# Reshaping a nanobody against a Vibrio ribbon-helix-helix protein

The target, a ribbon-helix-helix domain-containing protein from Vibrio: MVGKFIFEKSSSTYIKKSRSVRVLGHTTSISLENKYWEILDEISRKENMSRGMIISKIYQEAIDNDVKINNFSSILRTVCVIYLESNQKKSV

The starting nanobody: EVQLVESGGGLVQPGGSLRLSCAASGRTRGTLYMGWYRQAPGKGRELVAGIILFLGRIGYADSVKGRFTISRDNAKNTLYLQMNSLRPEDTAVYYCAFLDLVNVDGGVGVYWYWGQGTLVTVSS

Co-folded model of the target and the binder:
């Protein structure tokens, strides 16, 4: 009998999830790993801003600087990382 | 192409002050983040202070909080670090970094620009 797969458990943290988000008056679909959605929700709570408002600010910056928008997910992942890094250094 | 040039490093006594500057040459577009990092001999690079521009948030490492102040000049695209009450453990090469939006194949990406670093030595 095959035993339990030691690595059978796949973390839902790494599974991509598409969500509809209202960005600058338009509904758009964004696909991110669950962990990044969780971080965006933490940013939303700490900044008292909806996810849509956070994403809209980044999207507007891209548009204002003529940056072609084709795959927004890498930008959002990077923003999540810098947010955690900049705010997690409260105690040594 | 963007180039970052740090300046203001030097030798200073404990308790002294220095002001670091990071000037960007070239056109920066869509900057999301600016930060100061440092690396002491034999150690890894660590965050000192950062500005998340689109949120208007500033963060500091606990080891420098209350002693260091990050700021920028919006018009000149220049990042500053005021370092007061310096200690020997602040001795390091200090780097500035900008995180910019860039166009990449298949969409939008981000790019890290780094300076070459400026040495700060805090010693008697």

The site was largely helical. The nanobody's CDR1 loop lay near target Asn65 and Ile82, while CDR2 covered target Glu47, Ile58, Val79 and Tyr83. CDR3 ran from target Ala62, across the Val67–Asn70 loop, to Ile75, Thr78 and Ile82.

All structures and binding effects here are model predictions, and experiments might disagree. Substitutions refer to the nanobody, numbered sequentially without an antibody scheme. Each mutant was built on, and compared with, the best design so far.

## The CDR2 tip and the target's loop

For p.Leu55Arg + p.Gly107Tyr, the prediction was much weaker binding. Leu55 in CDR2 had rested on target Glu47 and Tyr83, while Gly107 in CDR3 had skimmed target Lys68, Asn70 and Asn71. The mutant could not be placed reliably, so whether the added charge or bulk was responsible remained unknown.

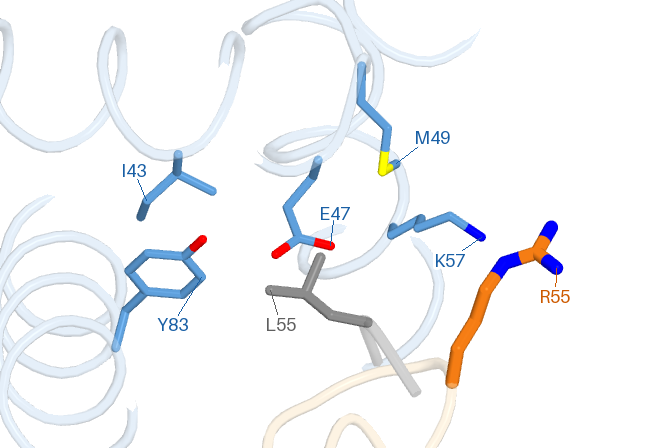
p.Leu55Arg laid onto the earlier design's pose near target Glu47, Met49 and Tyr83, with the old side chain gray, the new one orange and target residues blue. In every panel, a dashed line is a polar contact in that particular model; only those that persist from model to model count as bonds in the text.

The p.Thr31Val + p.Val108Ser mutant looked like a better binder in the model and was carried forward. Val108 in CDR3 had made nonpolar contacts with target Val67, Lys68, Ile69 and Ile75. Serine kept Ile69 and hydrogen-bonded to target Asn70 and Asn71, plausibly suiting a loop with available backbone groups. Position 31 in CDR1 still only grazed target Glu61, but neighboring Leu32 now leaned on it, so either substitution could have helped.

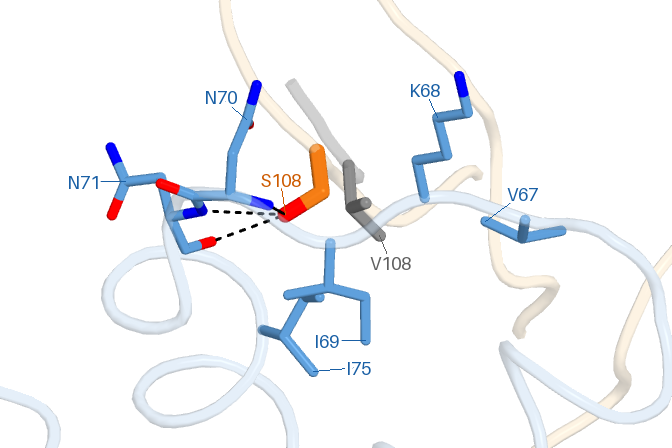
p.Val108Ser beside target Val67 through Asn71 and Ile75.

## CDR1 and the helical face

The p.Gly30Thr + p.Leu32Val mutant showed sharply reduced predicted binding. In CDR1, Thr30 pressed against target Glu61 and Asn65, which glycine had only brushed, but the shorter Val32 lost hold of Glu61. The nanobody's Ser108 also shed hydrogen bonds, suggesting a disturbance beyond CDR1.

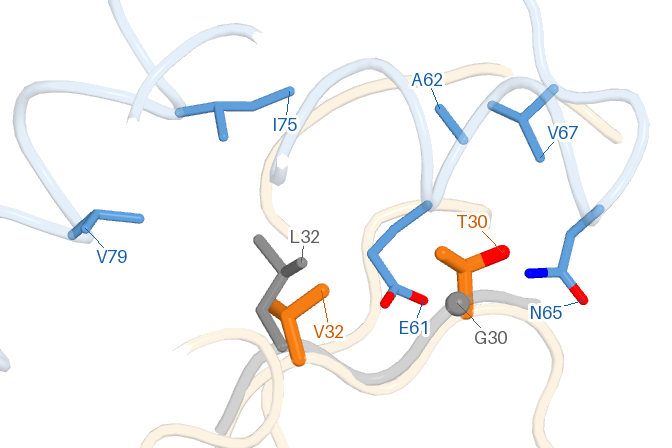
p.Gly30Thr + p.Leu32Val near target Glu61, Ala62 and Asn65.

Modelling p.Leu32His + p.Leu99Arg suggested far poorer binding. Leu32 had touched target Glu61, and Leu99 in CDR3 had touched target Thr78. No dependable pose emerged. Polar replacements may have been costly to bury, although their effects could not be separated.

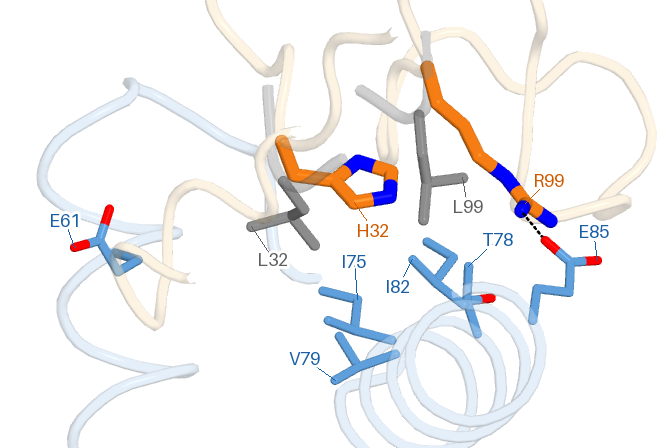
p.Leu32His + p.Leu99Arg near target Glu61, Thr78 and Ile82.

The prediction for p.Trp112Glu was a large loss of binding. This CDR3 tryptophan had covered target Thr78 and Ile82, whereas glutamate found no stable partner. As a lone substitution, it suggested that this patch preferred a broad hydrophobic surface to a charge.

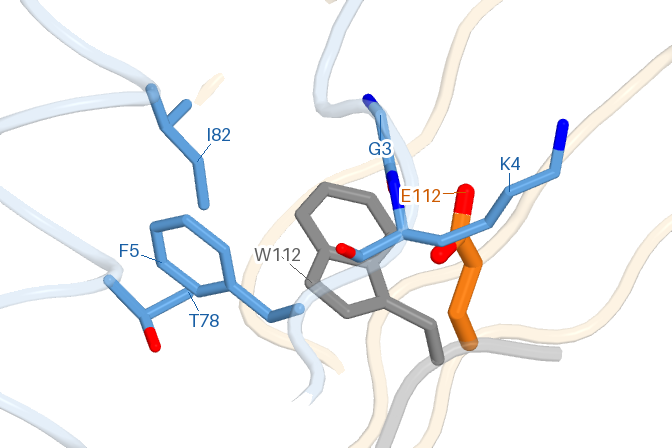
p.Trp112Glu near target Thr78 and Ile82.

## CDR3 and the edge of CDR1

The p.Arg29Gly + p.Leu101Ile mutant was predicted to bind better and became the best design so far. Glycine gave up Arg29's hydrogen bonds to the backbone of target Asn65 and Asp66. In their place, the nanobody's Arg27 formed a salt bridge with Asp66, and its Thr28 bonded to Asn65. In CDR3, Ile101 kept target Ala62 and traded Glu61, Val67 and Ile75 for Ile69. Either the CDR1 rearrangement or this new fit could explain the gain.

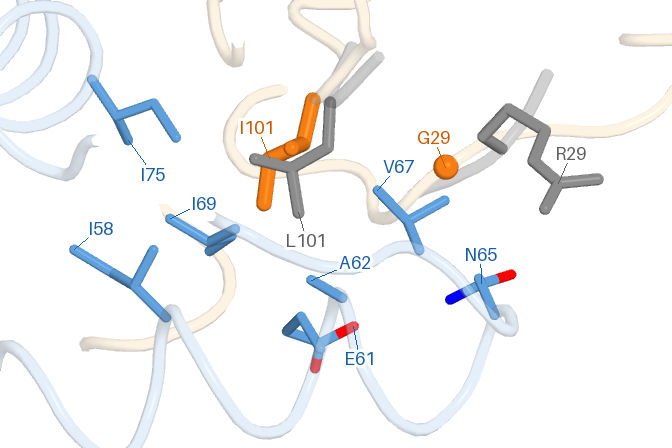
p.Arg29Gly + p.Leu101Ile among target Ala62, Asn65, Val67 and Ile69.

The p.Ser108Asn + p.Gly109Glu mutant showed reduced computed binding. Asn108 bonded to the backbone of target Lys68, Asn70 and Asn71, but lacked serine's links to target Ser74 and the Asn70 side chain. Glu109 merely brushed Ser74, adding a charge with no evident partner.

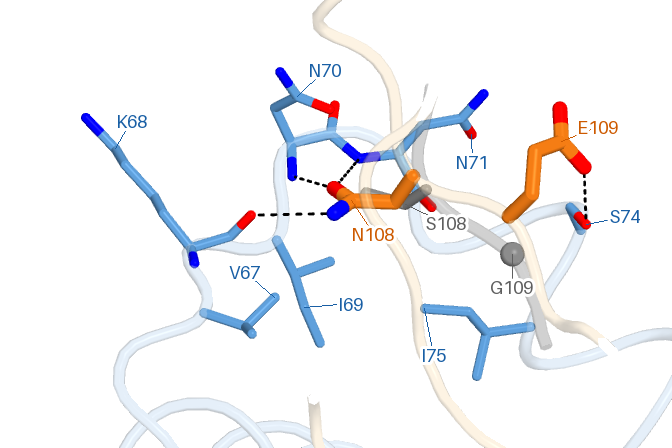
p.Ser108Asn + p.Gly109Glu along target Lys68 through Asn71 and Ser74.

Modelling p.Leu99Phe suggested poorer binding. Leucine now bridged target Thr78 and Ile82, but phenylalanine reached only Thr78. The nanobody's Arg27 and Thr28 lost their polar links, although other contacts formed at target Glu61. The rigid ring may have fitted less well and shifted the pose.

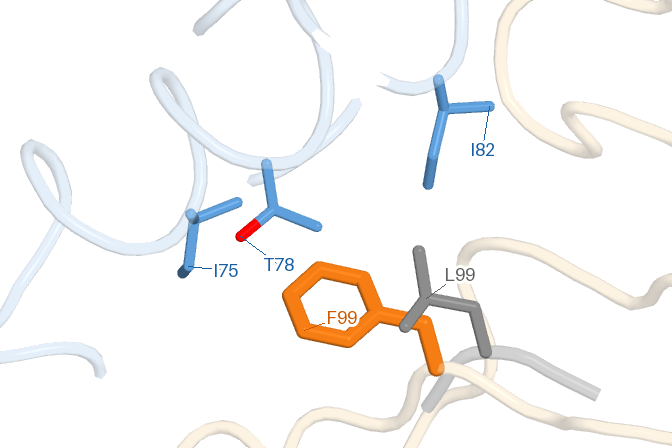
p.Leu99Phe beside target Ile75, Thr78 and Ile82.

## The CDR2 patch and CDR1

For p.Tyr33Trp + p.Leu55Met, the prediction was weaker binding. Trp33 in CDR1 kept target Ile82 and added Ser86, while Met55 exchanged target Met49 for Ile43. The links from the nanobody's Arg27 and Thr28 again disappeared, perhaps offsetting the new contacts.

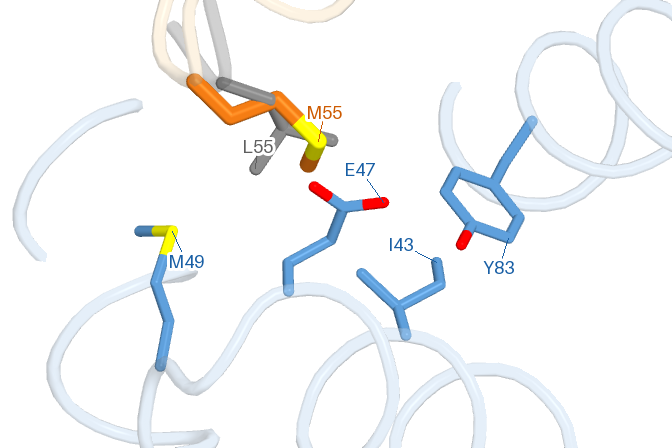
p.Leu55Met among target Ile43, Glu47, Met49 and Tyr83.

The p.Phe54Met + p.Gly109Glu mutant looked like a worse binder in the model. Phe54 in CDR2 had lain against target Lys57, Ile58 and Val79. Methionine lost Lys57, whose long hydrocarbon stem can support a flat ring. Glu109 had no lasting contact, so either substitution might have been the liability.

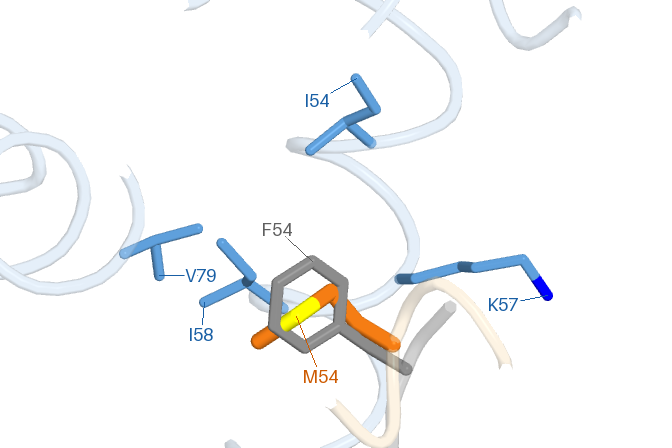
p.Phe54Met near target Ile54, Lys57, Ile58 and Val79.

The p.Leu55Phe mutant showed greatly reduced predicted binding. Phenylalanine retained target Glu47, Met49 and Tyr83 and added Ile43 and Ile54. However, the nanobody's Leu32 left target Ile58, and Arg27 and Thr28 lost their links. The ring may have enlarged one patch at the expense of the overall fit.

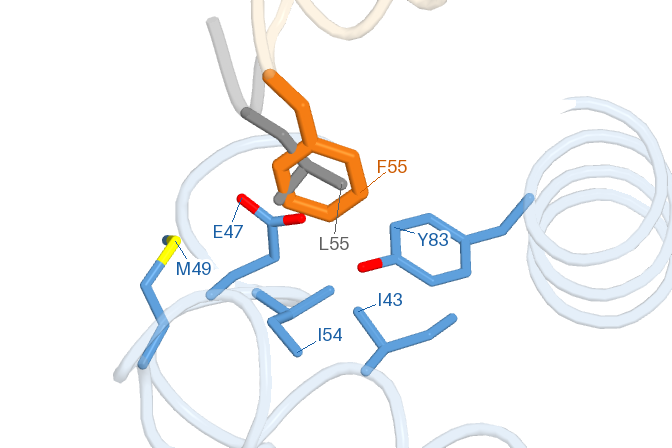
p.Leu55Phe among target Ile43, Glu47, Met49, Ile54 and Tyr83.

Modelling p.Gly29Ser + p.Gly30Ala suggested essentially unchanged binding, and the pair was not kept. Ser29 stayed peripheral, while Ala30 settled against target Glu61 and Asn65. The nanobody's Arg27 and Thr28 links vanished here too, so their loss alone could not account for the earlier declines.

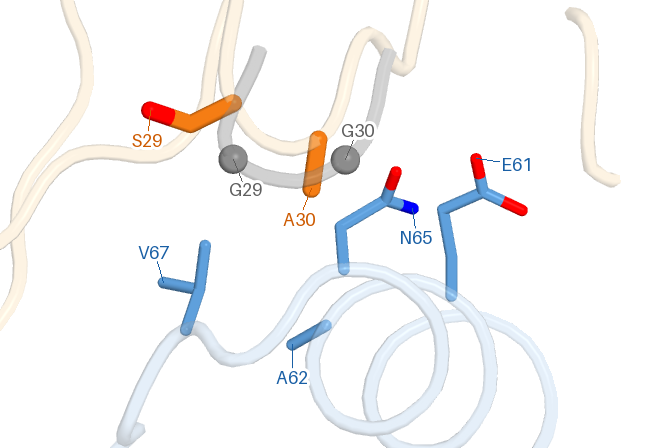
p.Gly29Ser + p.Gly30Ala near target Glu61, Asn65 and Val67.

The prediction for p.Leu32Thr + p.Leu55Ile was much weaker binding. Leu32 had contacted target Ile58, and Leu55 had spanned target Glu47, Met49 and Tyr83. The mutant had no credible pose. Both replacements branch close to the backbone and may have lacked leucine's reach or shape.

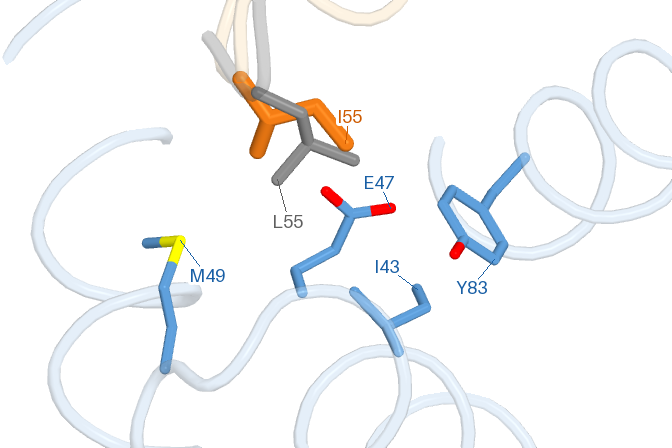
p.Leu55Ile near target Ile43, Glu47, Met49 and Tyr83.

## The flanks of the CDR2 tip

The p.Leu53Thr mutant looked like a better binder in the model and was carried forward. Leu53 had made no consistent target contact, and threonine only grazed target Glu61. The nanobody's Leu32 regained Glu61, while Thr28 lost its bond to target Asn65. These contacts did not clearly explain the gain, though a smaller polar residue may have suited the acidic neighbor.

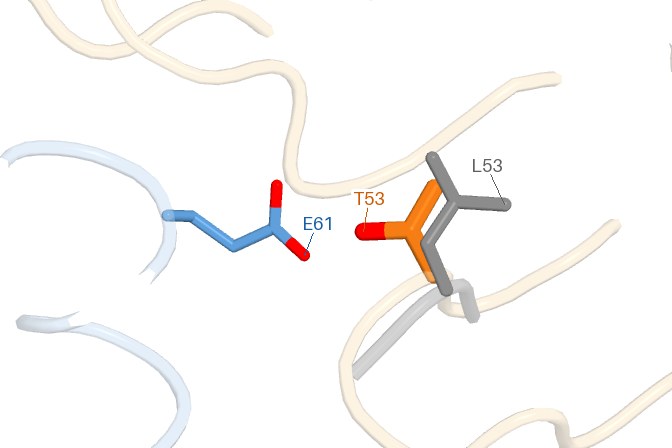
p.Leu53Thr beside target Glu61.

The p.Gly59Arg + p.Ile101Leu mutant showed reduced predicted binding. Arg59 in CDR2 hydrogen-bonded to target Ser86 and Asn87, which glycine had not engaged, but the nanobody's Arg57 left target Tyr83. Restoring Leu101 exchanged target Ile69 for Glu61 and Ile75. This was consistent with a preference for isoleucine, without isolating it.

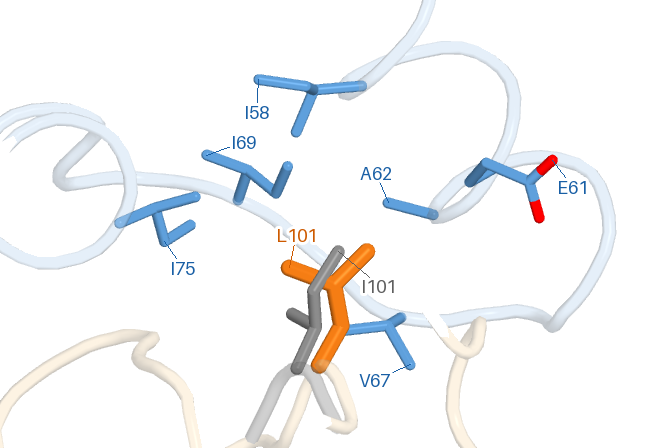
p.Ile101Leu among target Glu61, Ala62, Ile69 and Ile75.

Modelling p.Val31Pro + p.Gly59Ile suggested far poorer binding. Pro31 remained marginal at target Glu61, and Ile59 reached target Ser86. The nanobody lost its Arg27 salt bridge, its Leu99 contact with target Thr78 and, again, its Arg57 contact with target Tyr83. Proline may have constrained CDR1, or a side chain at 59 may have displaced CDR2.

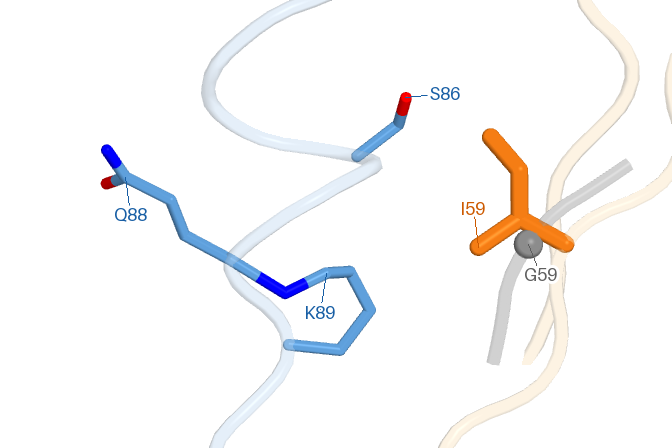
p.Gly59Ile near target Ser86, Gln88 and Lys89.

For p.Thr28His + p.Phe54Tyr, the prediction was a large drop in binding. His28 lost threonine's faint contact with target Asn65, while Tyr54 kept phenylalanine's partners, target Lys57, Ile58 and Val79. Burying a hydroxyl there could be costly, but polar links from the nanobody's Arg27 and Ser108 also broke, leaving the cause uncertain.

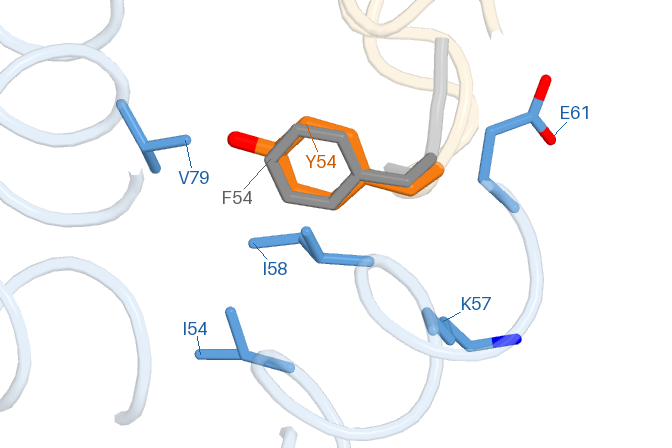
p.Phe54Tyr among target Lys57, Ile58 and Val79.

## The complete interface

The best design overall carried p.Arg29Gly + p.Thr31Val + p.Leu53Thr + p.Leu101Ile + p.Val108Ser. It had a confidently modelled interface and was predicted to bind far better than the starting nanobody.

Its sequence: EVQLVESGGGLVQPGGSLRLSCAASGRTGGVLYMGWYRQAPGKGRELVAGIITFLGRIGYADSVKGRFTISRDNAKNTLYLQMNSLRPEDTAVYYCAFLDIVNVDGGSGVYWYWGQGTLVTVSS

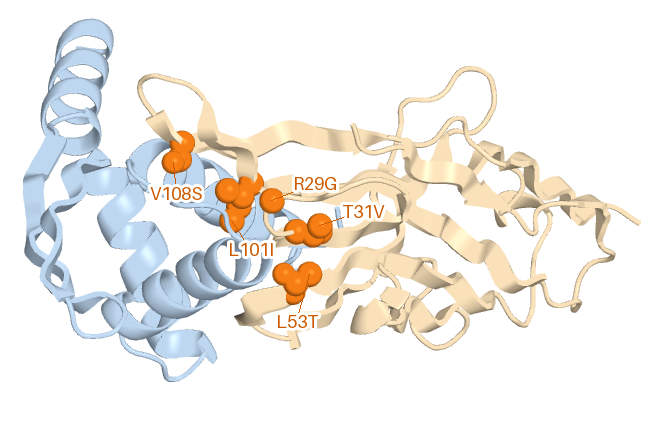
The final complex, with the target pale blue, the nanobody pale orange and side chains that differ from the start as orange spheres.

## What the target wants

The predictions favored closely fitted hydrophobic side chains over the helices. Single substitutions gave the clearest support for nanobody Leu55 against target Glu47, Met49 and Tyr83, and for Leu99 and Trp112 around target Thr78 and Ile82. Paired substitutions supported, less directly, Leu32 and Phe54 around target Ile58, and Ile101 against target Ala62 and Ile69.

At the edges, the favored design was polar. Its small Ser108 hydrogen-bonded to target Asn70 and Ser74, and its Arg27 and Arg57 paired with target Asp66 and Glu47, respectively. Threonine was preferred to leucine at nanobody position 53, and small residues were tolerated at 29 and 30.

The predictions argued against phenylalanine at nanobody positions 55 and 99 and glutamate at 112. More tentatively, they discouraged shortening Leu32, placing glutamate at 109 or adding bulk at 59. Extra local contacts were favored only when the rest of the interface still fitted.